The target was a DUF4936 domain-containing protein from Burkholderiales: MRELFIYYRAKAGDAEALSAAVLAAQALLQSAWPGLQARLLRRPDSRDEHHTWMETYAFAPHGIDDTLARQIEAQLAAVLAPWIVGPRHCEGFVPCAS

The starting binder was an antibody Fv: VH: QVQLVQSGAEVKKPGSSVKVSCKASGYTSTIAFTSWVRQAPGQGLEYLGIIDIPAGLTNYNEKFKGRVTITADKSTSTAYMELSSLRSEDTAVYYCARTDYNGGPGPSSKFVWGQGTMVTVSS VL: DVVMTQSPLSLPVTLGQPASISCRSSQSLLLSNGINLLYWFQQRPGQSPRRLIYEVSNRDSGVPDRFSGSGSGTDFTLKISRVEAEDVGVYYCMQGRHYPQTFGQGTKLEIK

This is the structural model for those sequences.
């Protein structure tokens, strides 16, 4: 099952606003797509007054297909536009063991 | 404000299909979903499925075994629900409901129901 | 499917008195981020449902503050602090955590 990983940087001072917006959007997506798993993570340390953030998505039983991946990426990019510094990196991975 | 207007009541024979429309006004949100729910006379609510209108992505309740199809037309801001192989137990009021979210935290999300469409299946 | 069990199914209440509706889920509705995907809807006689509360305790816009929700995991409660005549109707809980989304049986609130 393919999982989706999206990472980017944002100013450390925006951390609370960013996380609140992403968590709200993820909860909405999970309510629309039961079985979708979503997380938001951040590196514990900032560099140059910025954090590195990671969104993760998994979807049972079929995994994240290309269409769902593009939709999740597009919707979260729009939500995050006020805070993102630089590009959002979107990568697919498969679990090697359950 | 988002308003949802559904097509009118329908009377159908068993084995036929019905297609109910749900037109939204004010549809311009970053994240928007239209879901379909039904209510048999004197009974509770039952979920049918959902569509993410920009991408056309759908998710269905397996109970309907592929009898339900949800589509959308972005140019008219209209979602559709088609139920095939109708049975008398499909007699119900069918509702569309829409969730909108514009990127703000918490209370910025909105949830609106259409007025309902009575579908009667009888021979 | 996740079973949502409401109690009571019939709730006669005197005007101005409190009302409480229980909703139990057969599986946890808690996301890893601490949010529970539990929703409350009101359906007045002859009307479409309307959402009252999302994610356990958040009132929708225009919902009076006499409505409150609480709970976590599998046990949730909707409370009305002082019932008014306009509160007559059927109340449904719904879970959005598991496929497919499911509703409770409904609780019919009536004025004595």
């Amino acid at each position: 099952m393919r999982e989706l990983f999206i990472y980017y940087r944002a100013k450390a001072g925006d951390a609370e606003a960013l996380s609140a917006a992403v968590l709200a959007a993820q909860a909405l997506l999970q309510s629309a797509w039961p079985g979708l798993q979503a997380r938001l993570l951040r590196r514990p340390d900032s560099r140059d007054e910025h954090h590195t953030w990671m969104e993760t998505y998994a979807f049972a039983p079929h995994g994240i297909d290309d269409t769902l991946a593009r939709q999740i990426e597009a919707q979260l990019a729009a939500v995050l536009a006020p805070w993102i510094v630089g590009p959002r990196h979107c990568e697919g991975f498969v679990p090697c063991a359950s | 404000q988002v308003q949802l207007v559904q097509s009118g009541a329908e009377v159908k024979k068993p084995g036929s299909s019905v297609k109910v429309s749900c037109k939204a006004s004010g549809y311009t949100s970053t994240i928007a979903f239209t879901s379909w729910v039904r209510q048999a006379p004197g009974q509770g609510l039952e979920y049918l499925g959902i569509i993410d209108i920009p991408a056309g992505l759908t998710n269905y309740n397996e109970k309907f075994k592929g009898r339900v199809t949800i589509t959308a037309d972005k140019s008219t801001s209209t979602a559709y629900m088609e139920l095939s192989s109708l049975r008398s137990e499909d007699t119900a009021v069918y509702y569309c409901a829409r969730t909108d979210y514009n990127g703000g935290p918490g209370p910025s999300s909105k949830f609106v129901w259409g007025q309902g469409t009575m579908v009667t299946v009888s021979s | 499917d996740v079973v949502m069990t409401q109690s009571p199914l019939s709730l006669p209440v005197t005007l101005g008195q409190p009302a409480s509706i229980s909703c139990r889920s057969s599986q946890s509705l808690l996301l890893s981020n601490g949010i529970n995907l539990l929703y409350w809807f009101q359906q007045r006689p002859g009307q479409s449902p309307r959402r009252l509360i999302y994610e356990v305790s958040n009132r929708d816009s225009g919902v009076p503050d006499r409505f409150s929700g609480s709970g976590s995991g599998t046990d949730f409660t909707l409370k009305i602090s002082r019932v008014e005549a306009e509160d007559v109707g059927v109340y449904y809980c719904m879970q959005g955590r598991h496929y497919p989304q499911t509703f409770g049986q409904g609780t019919k609130l009536e004025i004595k």

The site centred on the target helix carrying Ala24, Leu28 and Ala32, the following loop at Trp33 and Pro34, and a helical surface that included Gln71 and Gln75. The heavy-chain CDRs covered most of it, while the light chain met target Gln30, Ser31 and Pro34. Numbering is sequential along each chain and follows no antibody scheme. None of these antibodies was made or assayed, so all structures and binding effects are predictions.

The light-chain Leu31Asn mutant, in CDR-L1, was predicted to bind better than the starting sequence. Leucine had rested against target Gln30, and asparagine kept that contact while hydrogen-bonding to it. Nearby, light-chain Asn33 gained hydrogen bonds to target Gln26 and the Ala38 backbone, plus contact with Arg39. An amide probably suited this polar patch better than a hydrocarbon did. This mutant became the parent sequence, the baseline for further mutations.

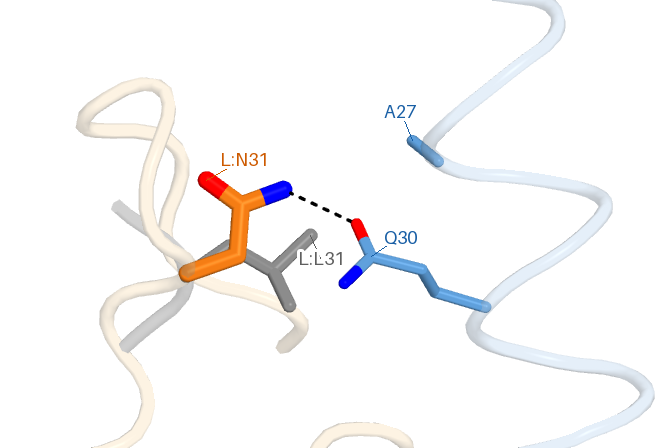
Light-chain Leu31Asn beside target Ala27 and Gln30, with the old side chain gray, the new one orange and target residues blue. Throughout, dashed lines are the polar contacts of just the one model drawn; only those that persist from model to model count as bonds in the text.

Heavy-chain Pro107Tyr, in CDR-H3, had a positive predicted effect and was carried forward. Proline had made no lasting contact, whereas tyrosine lay across target Ala20, Ala21 and Ala24, whose small side chains plausibly left room for a flat ring. Heavy-chain Pro105 also gained contact with target Pro82 and Trp83, although light-chain Tyr39 lost a hydrogen bond to target Ser31.

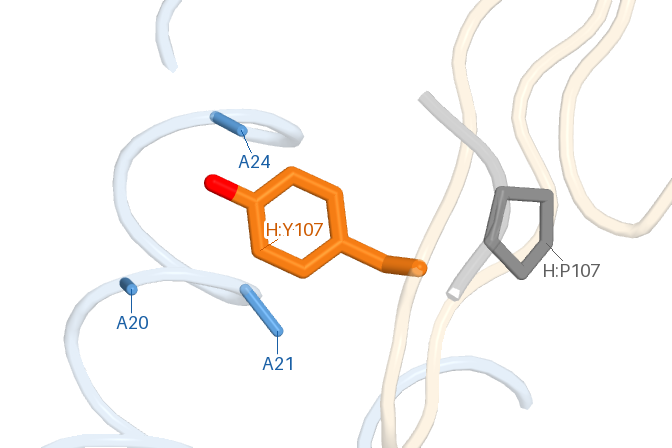
Heavy-chain Pro107Tyr with target Ala20, Ala21 and Ala24.

With light-chain Gly96Asn, in CDR-L3, the antibody was predicted to bind far worse than the parent sequence. Glycine had only grazed target Gln30, Ser31 and Pro34. Asparagine met Ser31 and hydrogen-bonded to the Gln30 backbone, but heavy-chain Phe33 lost target Trp33 and light-chain Leu37 lost target Ala27. Accommodating the amide may have disturbed the surrounding fit.

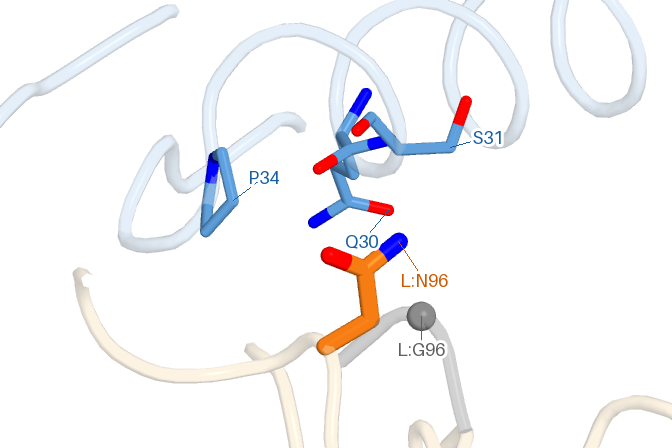
Light-chain Gly96Asn with target Gln30, Ser31 and Pro34.

The predicted effect of heavy-chain Thr30Lys, in CDR-H1, was negative. Lysine kept threonine's contacts with target Ala78 and Val79 and added a hydrogen bond to the Ala78 backbone. Despite some gains elsewhere, heavy-chain Asp52 lost target Trp33 and heavy-chain Pro105 lost target Pro82. These mixed changes offered no clear explanation.

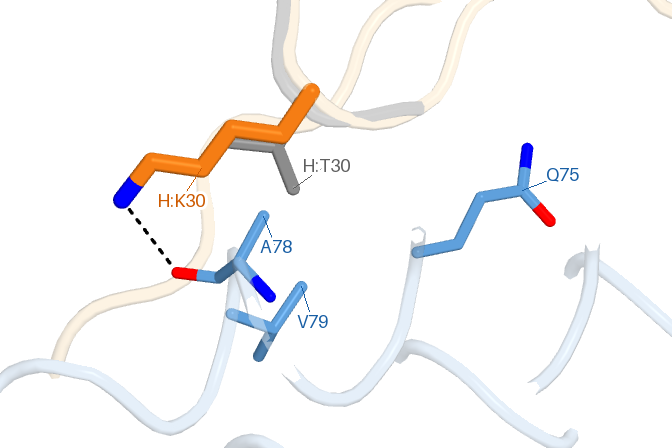
Heavy-chain Thr30Lys near target Gln75, Ala78 and Val79.

Heavy-chain Phe33Tyr, also in CDR-H1, was predicted to bind worse. Phenylalanine had nestled among target Leu28, Leu29, Ala32 and Trp33. Tyrosine hydrogen-bonded to target Gln75 but gave up Leu29 and Trp33, suggesting that satisfying the hydroxyl drew the ring partly out of its hydrophobic seat.

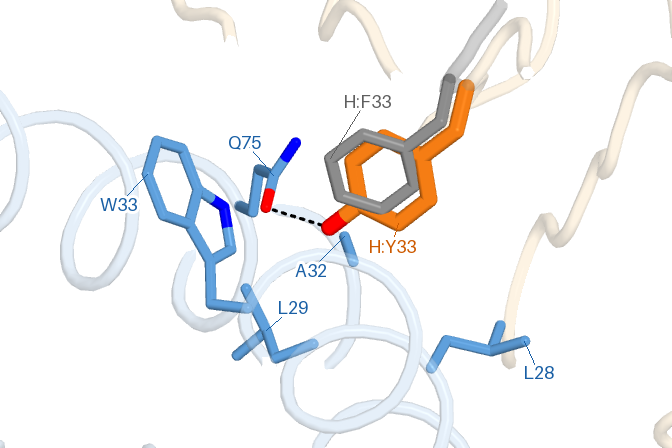
Heavy-chain Phe33Tyr among target Leu28, Leu29, Ala32, Trp33 and Gln75.

In CDR-H3, heavy-chain Pro105Trp had a strongly negative predicted effect. Proline had sat against target Pro82 and Trp83, but the mutant could not be placed reliably, so its contacts were unknown. The indole's bulk or the loss of proline's backbone constraint might have been responsible.

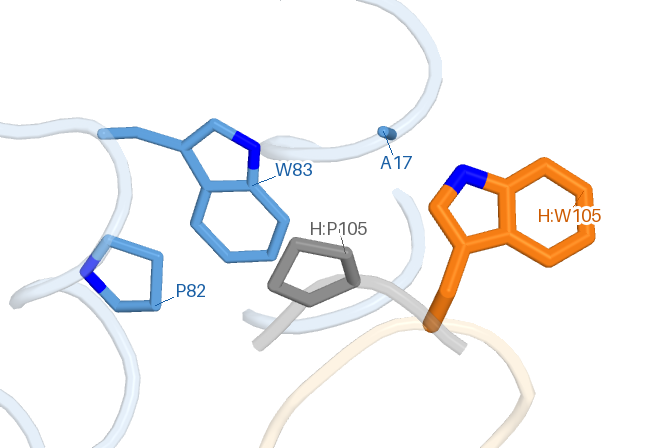
Heavy-chain Pro105Trp laid onto the pose of the parent sequence, with target Ala17, Pro82 and Trp83.

Heavy-chain Thr30Val left predicted binding about the same. Valine, similar in shape to threonine, stayed on target Ala78 and exchanged Val79 for Gln75, while heavy-chain Pro105 lost target Pro82. The threonine hydroxyl appeared dispensable, but the parent sequence was retained.

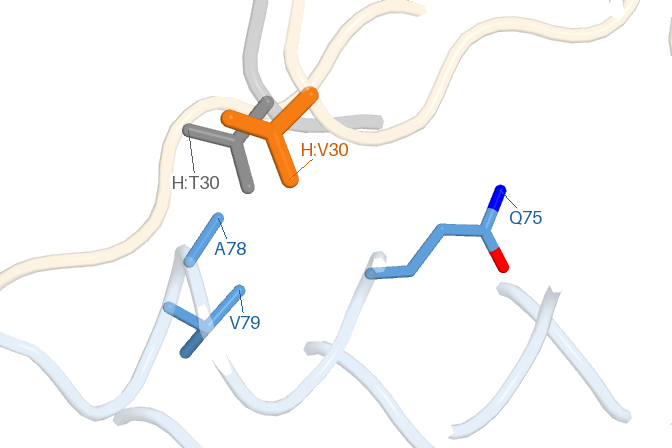
Heavy-chain Thr30Val with target Gln75, Ala78 and Val79.

The heavy-chain Thr58Met mutant, in CDR-H2, was predicted to bind worse. Both side chains merely brushed target Trp33, and heavy-chain Asn59 gained a hydrogen bond to the backbone of target Ala32. The contacts did not account for the decline.

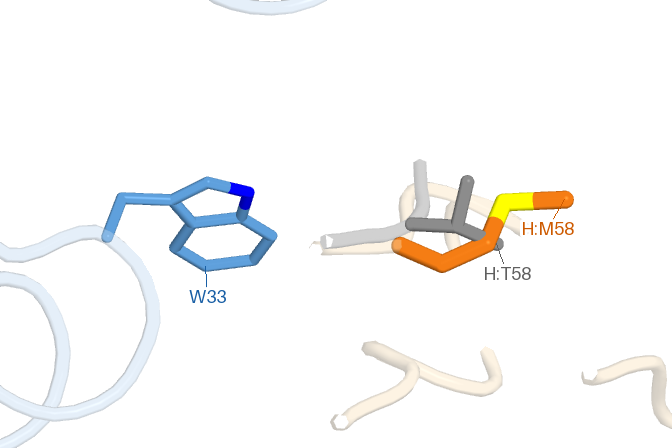
Heavy-chain Thr58Met beside target Trp33.

For heavy-chain Gly103Leu, in CDR-H3, the predicted effect was negative. Glycine had scarcely reached target Val79, while leucine pressed against both Val79 and Pro82. Heavy-chain Pro105, however, lost target Pro82 and Trp83, so the new side chain seemed to displace a useful contact of its own loop.

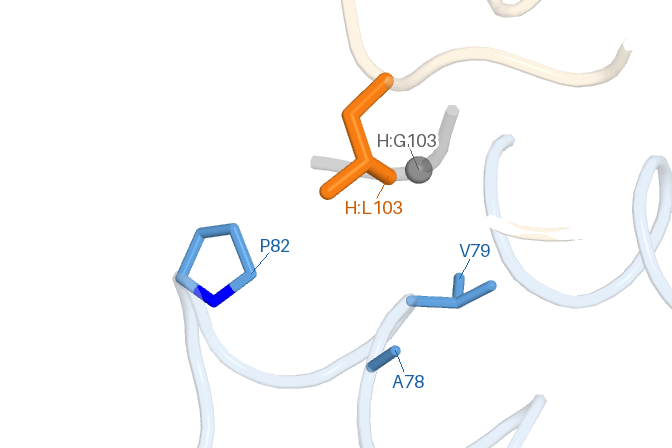
Heavy-chain Gly103Leu with target Ala78, Val79 and Pro82.

Heavy-chain Tyr101Phe, in the same loop, was predicted to bind better and joined the parent sequence. The ring remained on target Ala24, Ala25, Leu28 and Val79, though the hydrogen bond to the Ala21 backbone went with the hydroxyl. Heavy-chain Ile31 also gained contact with target Val79. On such a nonpolar surface, burying the hydroxyl may have cost more than its bond returned.

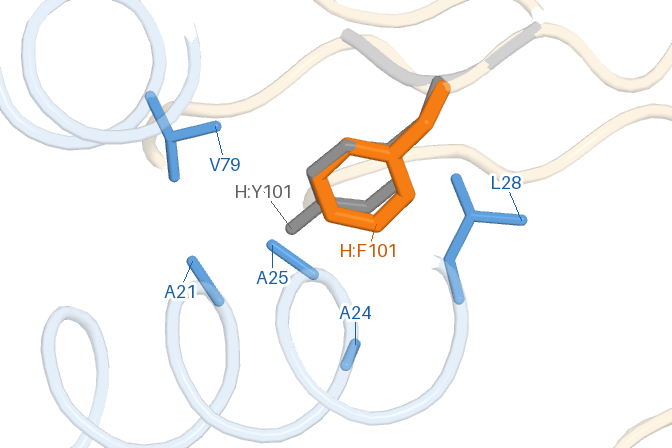
Heavy-chain Tyr101Phe among target Ala21, Ala24, Ala25, Leu28 and Val79.

The predicted effect of heavy-chain Ile50Val, in CDR-H2, was neutral, and the mutation was not kept. The shorter valine retained target Ala32 but no longer reached Trp33. A new hydrogen bond from heavy-chain Asn59 to the target Ala32 backbone may have offset that loss.

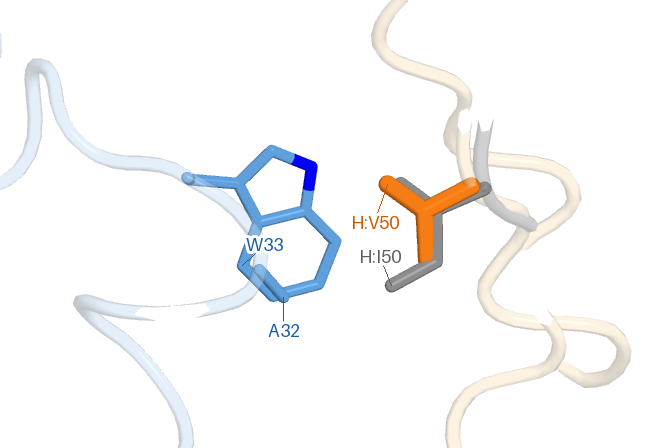
Heavy-chain Ile50Val beside target Ala32 and Trp33.

Light-chain Asn33Leu, in CDR-L1, was predicted to bind far worse. Asparagine had touched target Leu23 and Arg39 and hydrogen-bonded to Gln26 and the strand backbone at Ala38 and Leu40. Leucine, whose side chain cannot form such bonds, only leaned on target Gln26 and Ala27. Light-chain Ser32, Ile35 and Leu37 lost contacts too, suggesting that the amide had anchored the whole loop.

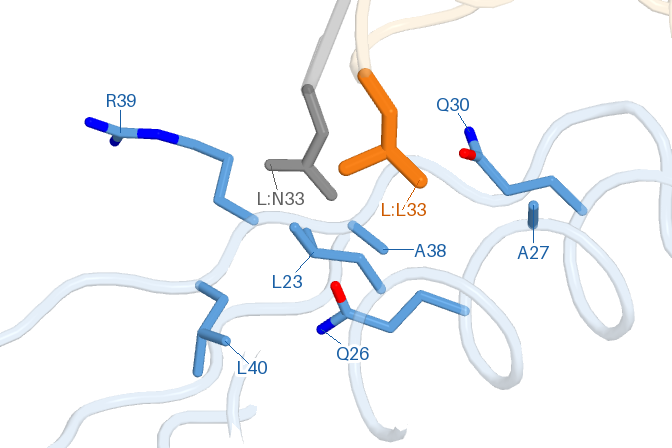
Light-chain Asn33Leu with target Leu23, Gln26, Ala27, Gln30, Ala38, Arg39 and Leu40.

Predicted binding was essentially unchanged by light-chain Gly96Thr, so the parent sequence kept glycine. Where glycine had made only glancing contact, threonine touched and hydrogen-bonded to target Ser31. Light-chain Tyr39 and heavy-chain Asn59 also gained hydrogen bonds, while heavy-chain Ile31 lost target Val79. The new bonds perhaps only repaid the cost of displacing water.

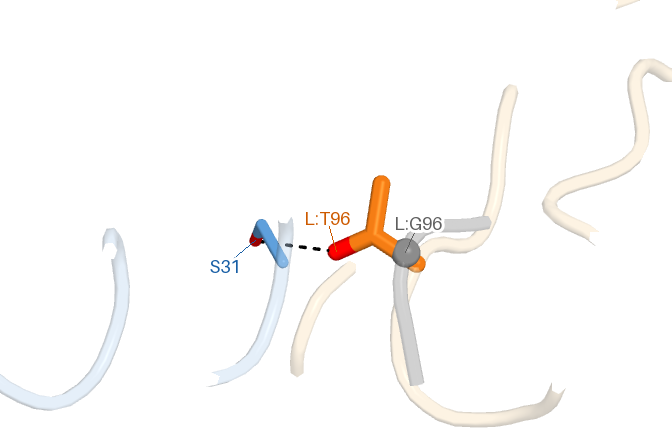
Light-chain Gly96Thr beside target Ser31.

Heavy-chain Leu57Val, in CDR-H2, had a large negative predicted effect. Leucine had spanned target Trp33, Thr67 and Leu68, but valine reached only Trp33, and heavy-chain Ile31 lost target Val79. Leucine's extra length was probably needed to bridge the target's loop and helix.

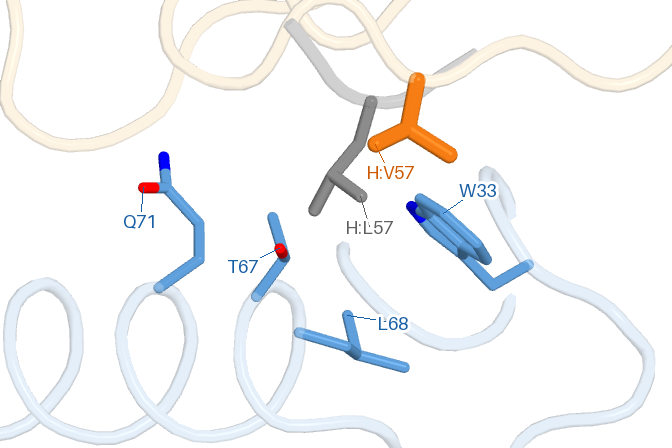
Heavy-chain Leu57Val with target Trp33, Thr67, Leu68 and Gln71.

The light-chain Gly96Ser mutant was predicted to bind about as well as the parent sequence and was not carried forward. Like threonine, serine turned a faint contact with target Ser31 into a hydrogen bond. The position thus seemed to tolerate short hydroxyl side chains, but not the longer asparagine.

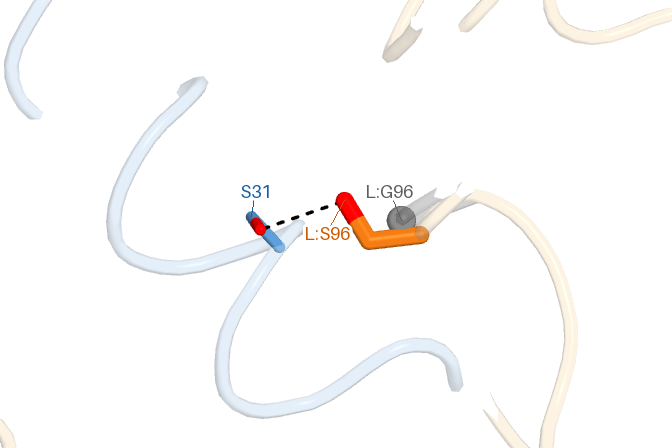
Light-chain Gly96Ser beside target Ser31.

With heavy-chain Asp52Leu, in CDR-H2, the antibody was predicted to bind far worse. Aspartate had lain against target Trp33 and Gln71 and hydrogen-bonded to Gln71 and Gln75. Leucine contacted Leu29, Trp33 and Gln75 without those bonds. The neighbouring contacts also shifted: the heavy-chain Ile53 backbone bonded to target Gln75, but heavy-chain Thr30 lost target Ala78 and Val79, and heavy-chain Ile31 lost target Leu28. The carboxylate had likely helped hold these loops in register.

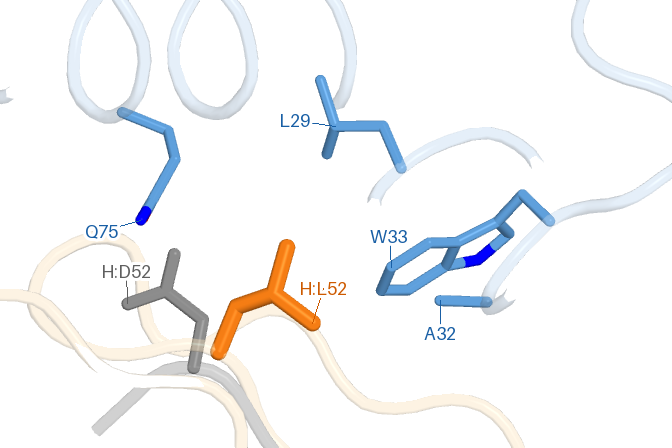
Heavy-chain Asp52Leu, with the old binder laid onto the new pose, near target Leu29, Ala32, Trp33 and Gln75.

The best design combined light-chain Leu31Asn with heavy-chain Pro107Tyr and Tyr101Phe. It was predicted to bind far better than the starting antibody, and its interface was modelled with confidence.

Its sequence was: VH: QVQLVQSGAEVKKPGSSVKVSCKASGYTSTIAFTSWVRQAPGQGLEYLGIIDIPAGLTNYNEKFKGRVTITADKSTSTAYMELSSLRSEDTAVYYCARTDFNGGPGYSSKFVWGQGTMVTVSS VL: DVVMTQSPLSLPVTLGQPASISCRSSQSLLNSNGINLLYWFQQRPGQSPRRLIYEVSNRDSGVPDRFSGSGSGTDFTLKISRVEAEDVGVYYCMQGRHYPQTFGQGTKLEIK

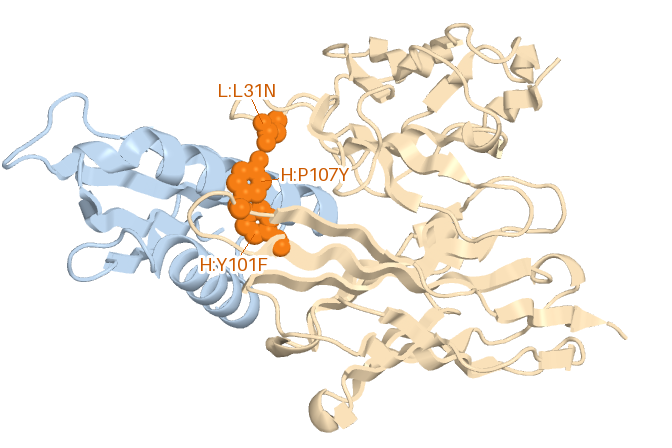
The whole final complex, with the target pale blue, the binder pale orange and side chains that differ from the start as orange spheres.

On this target, the predictions favored aromatic rings over the nonpolar helix face: phenylalanine rather than tyrosine at heavy-chain 33 and 101, around target Leu28, and tyrosine at heavy-chain 107, over the alanines. They also favored the reach of heavy-chain Leu57 from target Trp33 to Leu68, and heavy-chain Pro105 against target Pro82 and Trp83. At the polar patches, the preferred partners were heavy-chain Asp52 for target Gln71 and Gln75, light-chain Asn31 for target Gln30, and light-chain Asn33 for target Gln26 and the strand backbone.

Valine was tolerated at heavy-chain 30 and 50, as were serine and threonine at light-chain 96. The predictions argued against leucine in place of the polar anchors, a shorter side chain at heavy-chain 57, the larger residues tried at heavy-chain 30, 58, 103 and 105, and asparagine at light-chain 96. An added hydrogen bond alone was no assurance of better predicted binding, especially where it came at the expense of existing packing.